User: The target is an isochorismatase-like domain-containing protein from Streptacidiphilus: MPENQDPHTAPHLEQIEHQCYVDDMPTVLVLIDAQRDMLLSPTVAAALRTLLSQARNEGAPVVHLRTGRQELMFGSWPQEQVVEHTADDAFLGSALSDALPLGHRIVLAGVWSEEAVRSTALSALKRGHRVLLASGAHEGYAPDAAPRIEHELARAGAVIAGADAVAFD

The starting design is a 64-residue minibinder: METPEERRARLRAAIKAYERPYEALKARLPRPGEPPSDEEADEVFGEFGLTWQGFKDLFLDLLR

The two are predicted to dock like this:
Amino acid sequence: MPENQDPHTAPHLEQIEHQCYVDDMPTVLVLIDAQRDMLLSPTVAAALRTLLSQARNEGAPVVHLRTGRQELMFGSWPQEQVVEHTADDAFLGSALSDALPLGHRIVLAGVWSEEAVRSTALSALKRGHRVLLASGAHEGYAPDAAPRIEHELARAGAVIAGADAVAFD
Amino acid sequence: METPEERRARLRAAIKAYERPYEALKARLPRPGEPPSDEEADEVFGEFGLTWQGFKDLFLDLLR
Repeated sequence: MPENQDPHTAPHLEQIEHQCYVDDMPTVLVLIDAQRDMLLSPTVAAALRTLLSQARNEGAPVVHLRTGRQELMFGSWPQEQVVEHTADDAFLGSALSDALPLGHRIVLAGVWSEEAVRSTALSALKRGHRVLLASGAHEGYAPDAAPRIEHELARAGAVIAGADAVAFD
Repeated sequence: METPEERRARLRAAIKAYERPYEALKARLPRPGEPPSDEEADEVFGEFGLTWQGFKDLFLDLLR
């Protein structure tokens, strides 16, 4: 009897490796339009500062989305990317696709919940990214927009977690 | 003089105090992100016993 009669080993290893690879990917913070020309609530601004500090302390990559070539609220470090966009879906016509070419774990925060935040989150999900929306670190135009958009994005497959509970390792 | 813990407590209290005044001001703006006039902001914050300058100072402190 030949020793090589088990033909079923290879496919299971491939699936296991794929899952481990996804879990080992560094989490990227994507700050959406945190710009000095935006009037933000102090609560959301503080949450954005906290997330940025956490990402920097953990050595996580940071992508700063910007529209209208405005100054960034918190500045950027040399190793961080600054991506200009014009569409609400920041993946359209911008360098964001190049910055996030494969399925990443991304944390989204910024403004406005029902515009760039919503559109970019939905596009990220369709592109195969694992999306976490940082609750308390995004703000909408309408008074009820943030929780409404969180509910919509959760149904679309995003994870909703409090900004204080986000980890980048 | 101020410890990091004292600073965080002060900022947390200021943030809470400005939550309702901020929402009142935002409700008067035609779109989010457009700057208010100083006069409009002073009027709104004054109704809460607060100042527009105090809000701007809080915001700058949060950026540091």

Where do they meet?

Advisor: The site centres on the target's loop from Arg36 to Ser41 and the following helix, from Pro42 to Arg49. Target Met73 and Phe74 lie on one side, and Trp112, Glu139, Gly140 and Tyr141 on another. Every structure and binding effect here is a computed estimate rather than a measurement.

User: Is the binder substitution F59M predicted to strengthen or weaken binding?

Advisor: It is predicted to strengthen it. In helix 3, binder Phe59 rests against target Leu40, Ala45 and Met73, whereas methionine meets Pro42 and Ala45. A flexible chain may fit this nonpolar patch better than a rigid ring. F59M carries forward.

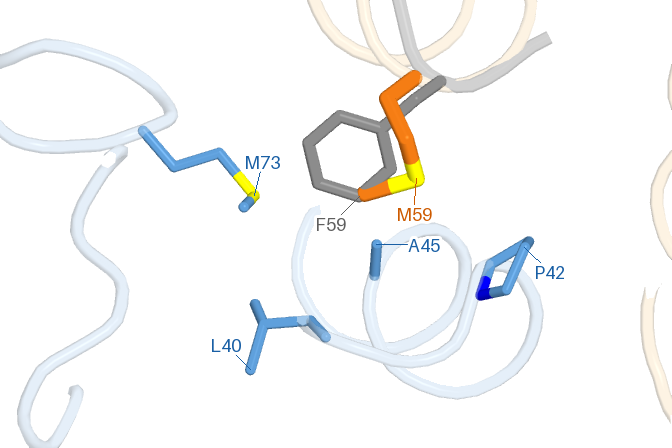
F59M near target Leu40, Pro42, Ala45 and Met73, with the old side chain gray, the new one orange and the target blue. In every panel, a dashed line is a polar contact in that particular model; a bond that most other predictions lack is treated as absent in the text.

User: Is Y22W likely to make the binder stickier?

Advisor: No, predicted binding is about unchanged. Binder Tyr22, in helix 1, hydrogen-bonds to target Glu139 and the backbone of Leu39 and Ser41. Tryptophan loses the backbone bonds and the Pro42 contact, but keeps the Glu139 bond and covers Leu39 through Ser41, which may suffice. Tyrosine stays.

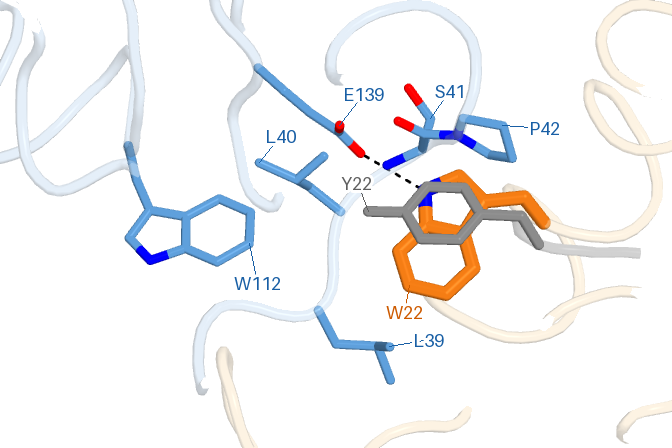
Y22W beside target Leu39 through Pro42 and Glu139.

User: Is binding worse or better with K26W and G33V?

Advisor: Far worse, by prediction. Binder Lys26, in helix 1, forms a salt bridge with target Glu139 and bonds to Gly140's backbone. Tryptophan trades these for packing against target Leu39 and Trp112, while Val33 in the binder's loop meets target Tyr141. Crowding is plausible, but neither substitution is isolated.

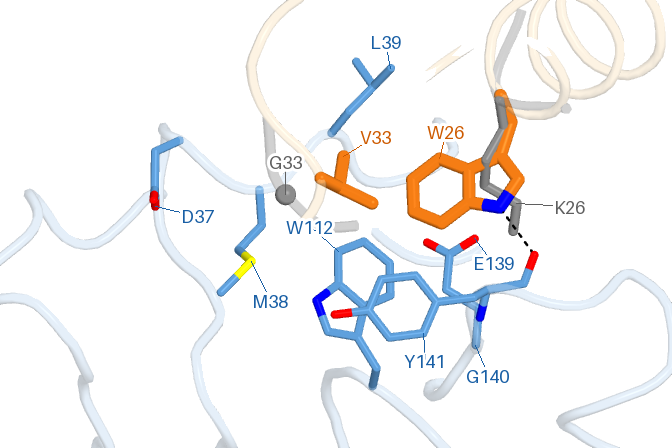
K26W and G33V among target Leu39, Trp112, Glu139 and Tyr141.

User: Before I order K26V with L63V, does the pair hurt binding?

Advisor: No, it is predicted to be essentially neutral. Binder Val26 has no stable contact, while Val63 in helix 3 retains target Met73 and Phe74. A new backbone bond between binder Gly33 and target Leu39 may compensate, so the salt bridge seems dispensable here. Neither substitution is kept.

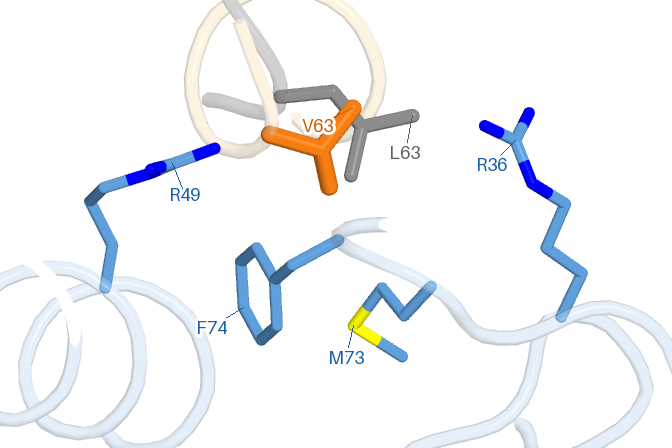
L63V near target Arg49, Met73 and Phe74.

User: Is P4A with K26Q an improvement or a regression over the best design so far?

Advisor: A predicted regression. Binder position 4, in helix 1, has no lasting target contact either way. Gln26 loses the salt bridge and only grazes target Leu39, Trp112 and Tyr141, making it the likelier cause.

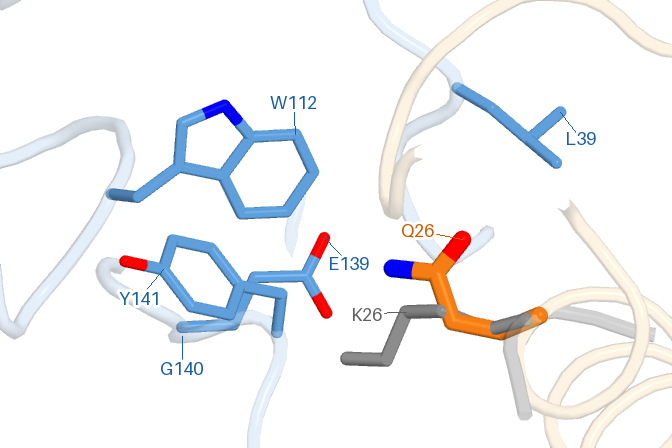
K26Q near target Leu39, Trp112, Glu139 and Tyr141.

User: Should L25K strengthen or weaken binding?

Advisor: It is predicted to weaken it greatly. Binder Leu25, in helix 1, lies against target Leu39, and the lysine candidate cannot be placed reliably on the target. A charge probably suits this greasy contact poorly.

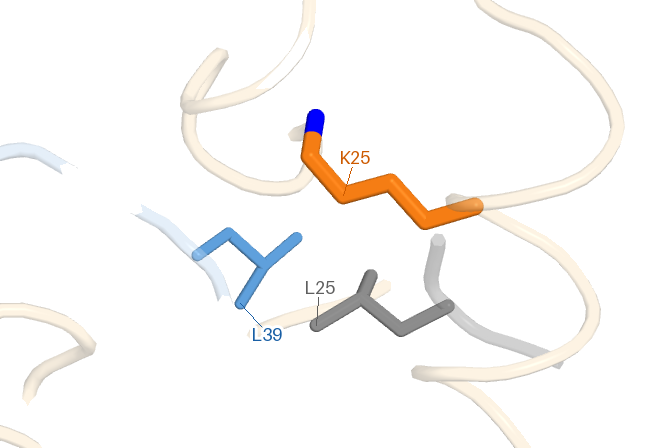
L25K beside target Leu39.

User: Are K26L and M59Y likely to make it stickier?

Advisor: No, it is expected to be far less sticky. Leucine cannot pair with target Glu139, and tyrosine puts a bulky polar ring where methionine meets target Pro42 and Ala45. With no dependable bound structure, either explanation is tentative.

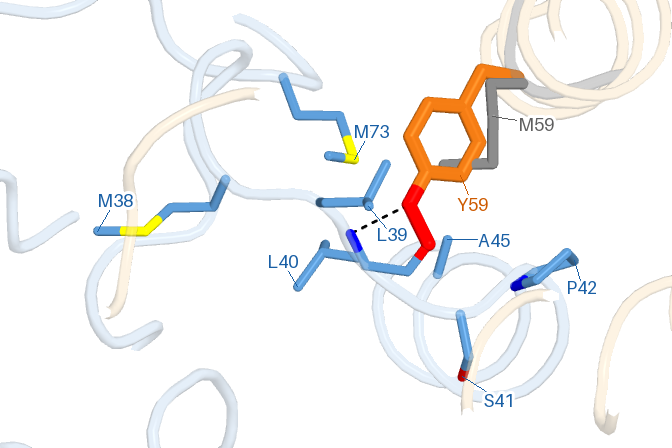
M59Y near target Leu40, Pro42, Ala45 and Met73.

User: Is binding worse or better with F55Q and R64K?

Advisor: Much worse in the predictions. Binder Phe55, in helix 3, covers target Leu39 and Pro42, but glutamine keeps only Pro42. The binder's terminal Lys64 gains a backbone hydrogen bond to target Arg49. Lost hydrophobic cover seems the likelier cause.

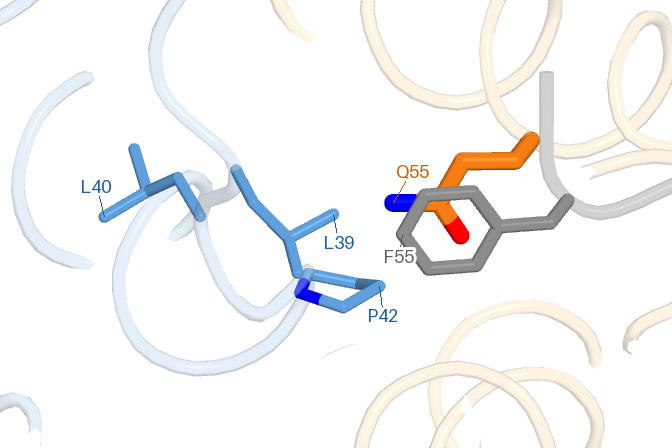
F55Q beside target Leu39, Leu40 and Pro42.

User: Before I order I15V with R64E, would binding suffer?

Advisor: Yes, predicted binding suffers. Binder Val15, in helix 1, keeps isoleucine's contacts with target Pro42 and Thr43, and Glu64 makes a backbone bond to target Arg49. These contacts don't explain the decline.

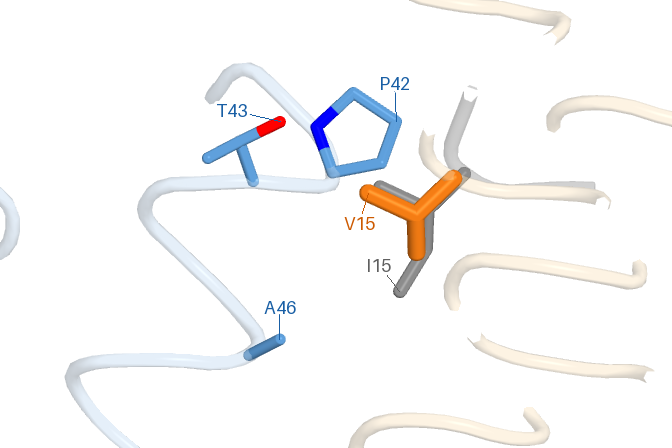
I15V near target Pro42, Thr43 and Ala46.

User: Is Y22H with R31Y an improvement or a regression?

Advisor: Neither, it is predicted to perform on par. Binder His22 gives up target Glu139 but hydrogen-bonds to the backbone of Leu39, Leu40 and Ser41, perhaps an even trade. Binder loop position 31 only skims the target either way. The pair is not kept.

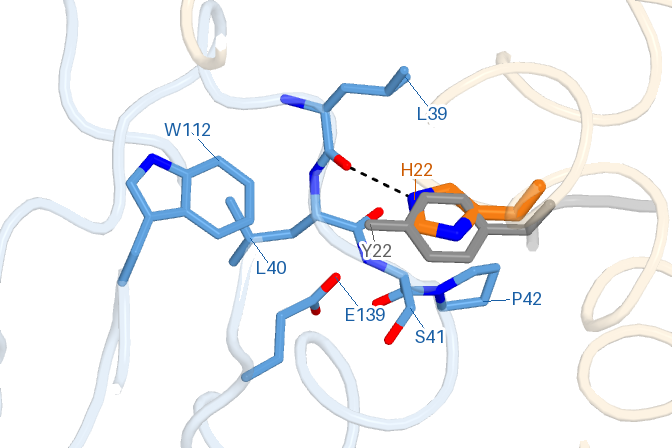
Y22H beside target Leu39 through Pro42 and Glu139.

User: Are K26V and P32W predicted to strengthen or weaken binding?

Advisor: To weaken it sharply, the prediction says. In the binder's loop, Trp32 adds target Gly140 to proline's contacts with Trp112 and Tyr141. However, the salt bridge disappears, and binder Trp52 loses target Leu39. Since K26V is tolerated alongside L63V, I suspect the bulky replacement for proline.

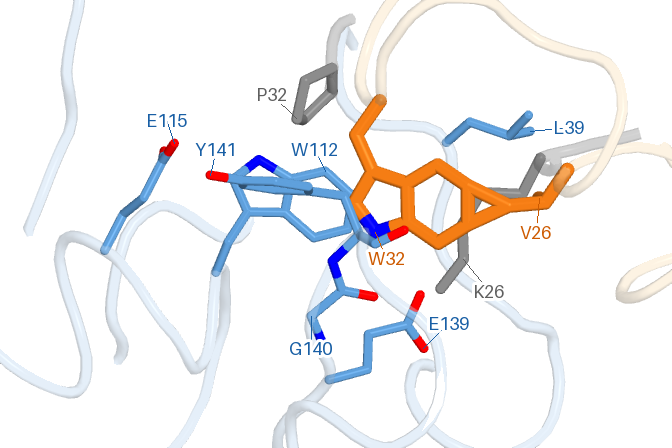
P32W and K26V among target Leu39, Trp112, Glu139 and Tyr141.

User: Would K26N with R64E be stickier?

Advisor: No, it is predicted to be less sticky. Binder Asn26 loses the bonds to target Glu139 and Gly140, and Glu64 hardly reaches target Arg49. Both candidates containing R64E decline, so either substitution could contribute.

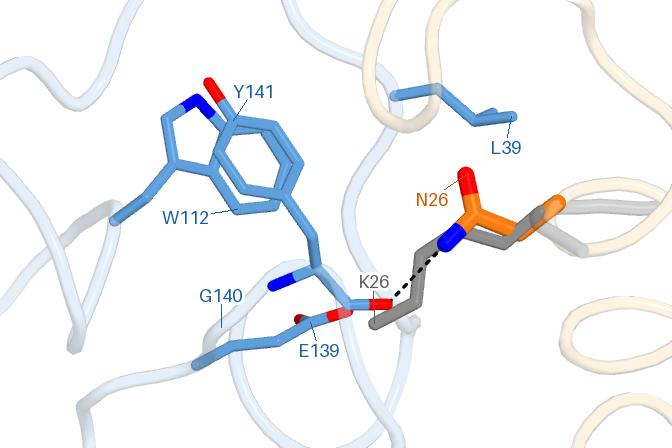
K26N near target Leu39, Glu139, Gly140 and Tyr141.

User: Is binding worse or better with L25W and L58Q?

Advisor: Computed binding is far worse, and no trustworthy arrangement emerges. Binder Leu25 normally touches target Leu39, and Leu58, in helix 3, touches target Pro42. Extra bulk at the first or polarity at the second could spoil that packing.

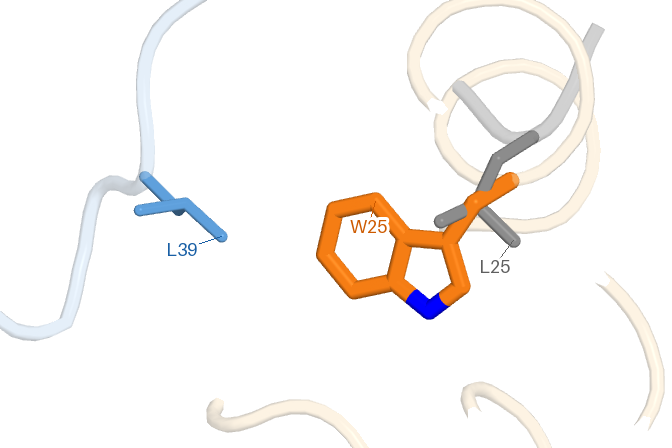
L25W beside target Leu39.

User: Before L25Y with L62G goes on my order sheet, does it hurt?

Advisor: Yes, modelled binding drops. Binder Tyr25 loses target Leu39, and Gly62, in helix 3, loses target Pro42. Binder Leu63 also moves from target Met73 and Phe74 to Ala45. Glycine may loosen the helix, though both substitutions remove packing.

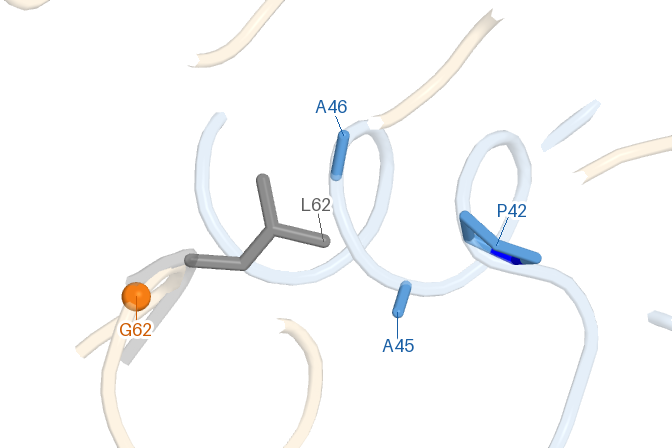
L62G near target Pro42, Ala45 and Ala46.

User: Is Y22F with L62M an improvement or a regression?

Advisor: A regression, as computed. Binder Phe22 still covers target Leu39 through Pro42 but loses its hydrogen bonds, while Met62 adds contacts with target Ala46 and Arg49. Both tolerated replacements for Tyr22 retain some hydrogen bonding, which suggests its loss matters, though L62M could contribute.

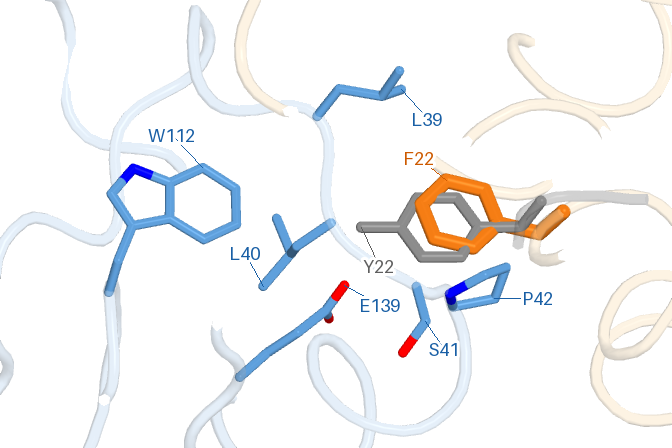
Y22F beside target Leu39 through Pro42 and Glu139.

User: Should E34D with P35M strengthen or weaken binding?

Advisor: The pair is predicted to strengthen it. In the binder's loop, Pro35 only brushes target Asp37, whereas Met35 settles against Asp37 and Leu39. Binder Asp34 gains just a faint touch of Leu39, so methionine's reach plausibly matters more. Both carry forward.

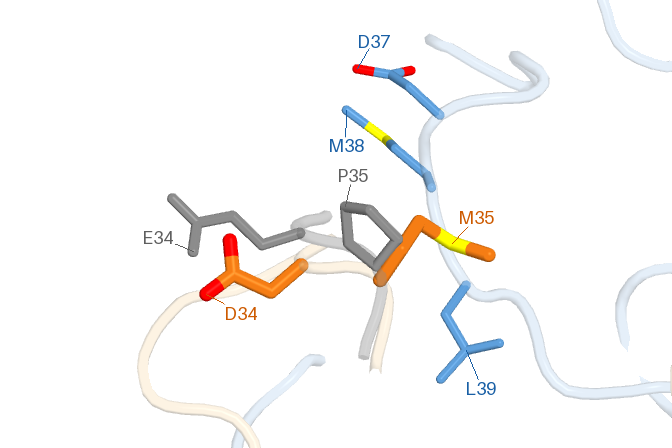
P35M and E34D near target Asp37, Met38 and Leu39.

User: Is R64Q likely to make it stickier?

Advisor: No, expected binding is about the same. Binder position 64 loses its backbone bond to target Arg49, but binder Leu63 gains one, possibly balancing it. Arginine stays.

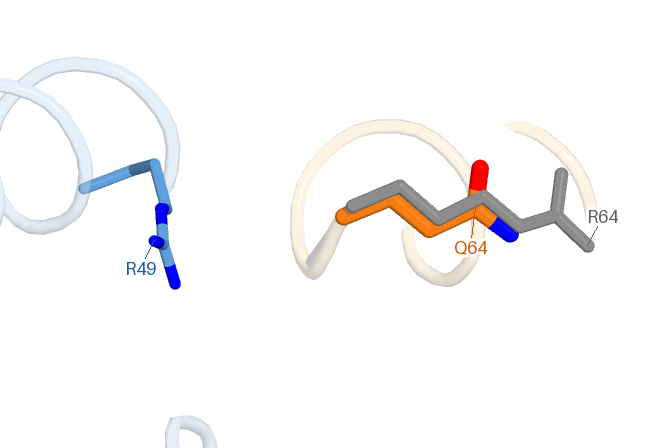
R64Q beside target Arg49.

User: Is binding worse or better with R8E and L63F?

Advisor: Better, by prediction. Binder Arg8, in helix 1, has no stable target partner, but glutamate forms a salt bridge with target Arg49. Binder Phe63 keeps target Met73 and Phe74 and adds Arg36. Either gain may outweigh binder Arg7's new proximity to the like-charged Arg49. Both are kept.

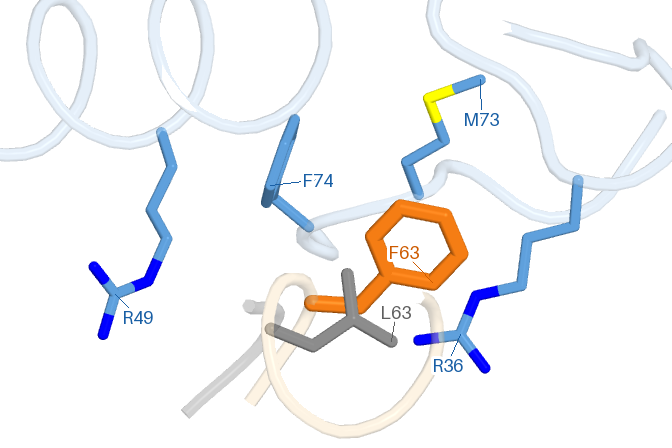
L63F among target Arg36, Arg49, Met73 and Phe74.

User: Which design is best overall?

Advisor: The one combining R8E, E34D, P35M, F59M and L63F, which has a confidently modelled interface and is predicted to bind far better than the start: METPEEREARLRAAIKAYERPYEALKARLPRPGDMPSDEEADEVFGEFGLTWQGFKDLMLDLFR

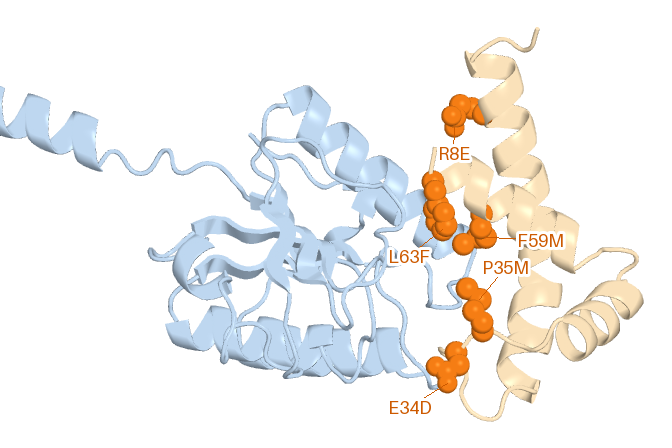
The final complex, with the target pale blue, the binder pale orange and side chains that differ from the start as orange spheres.

User: What does this target want from a binder?

Advisor: The predictions favor hydrophobic cover over target Leu39 and Pro42, supplied by binder Ile15, Leu25, Trp52, Phe55, Leu58 and Leu62, with flexible methionine at 59. Binder position 22 appears to need a ring that can hydrogen-bond. Lysine is the safest choice at 26, opposite target Glu139, although one valine candidate holds level.

Around the edges, they favor binder Met35 against target Leu39, Glu8 facing target Arg49, and Phe63 beside target Met73 and Phe74, each supported only as part of a pair.

They disfavor lysine at binder position 25. Less certainly, because the substitutions come paired, they also disfavor large rings at 25, 26 or 32, polar side chains at 55, 58 or 59, glycine at 62 and glutamate at 64.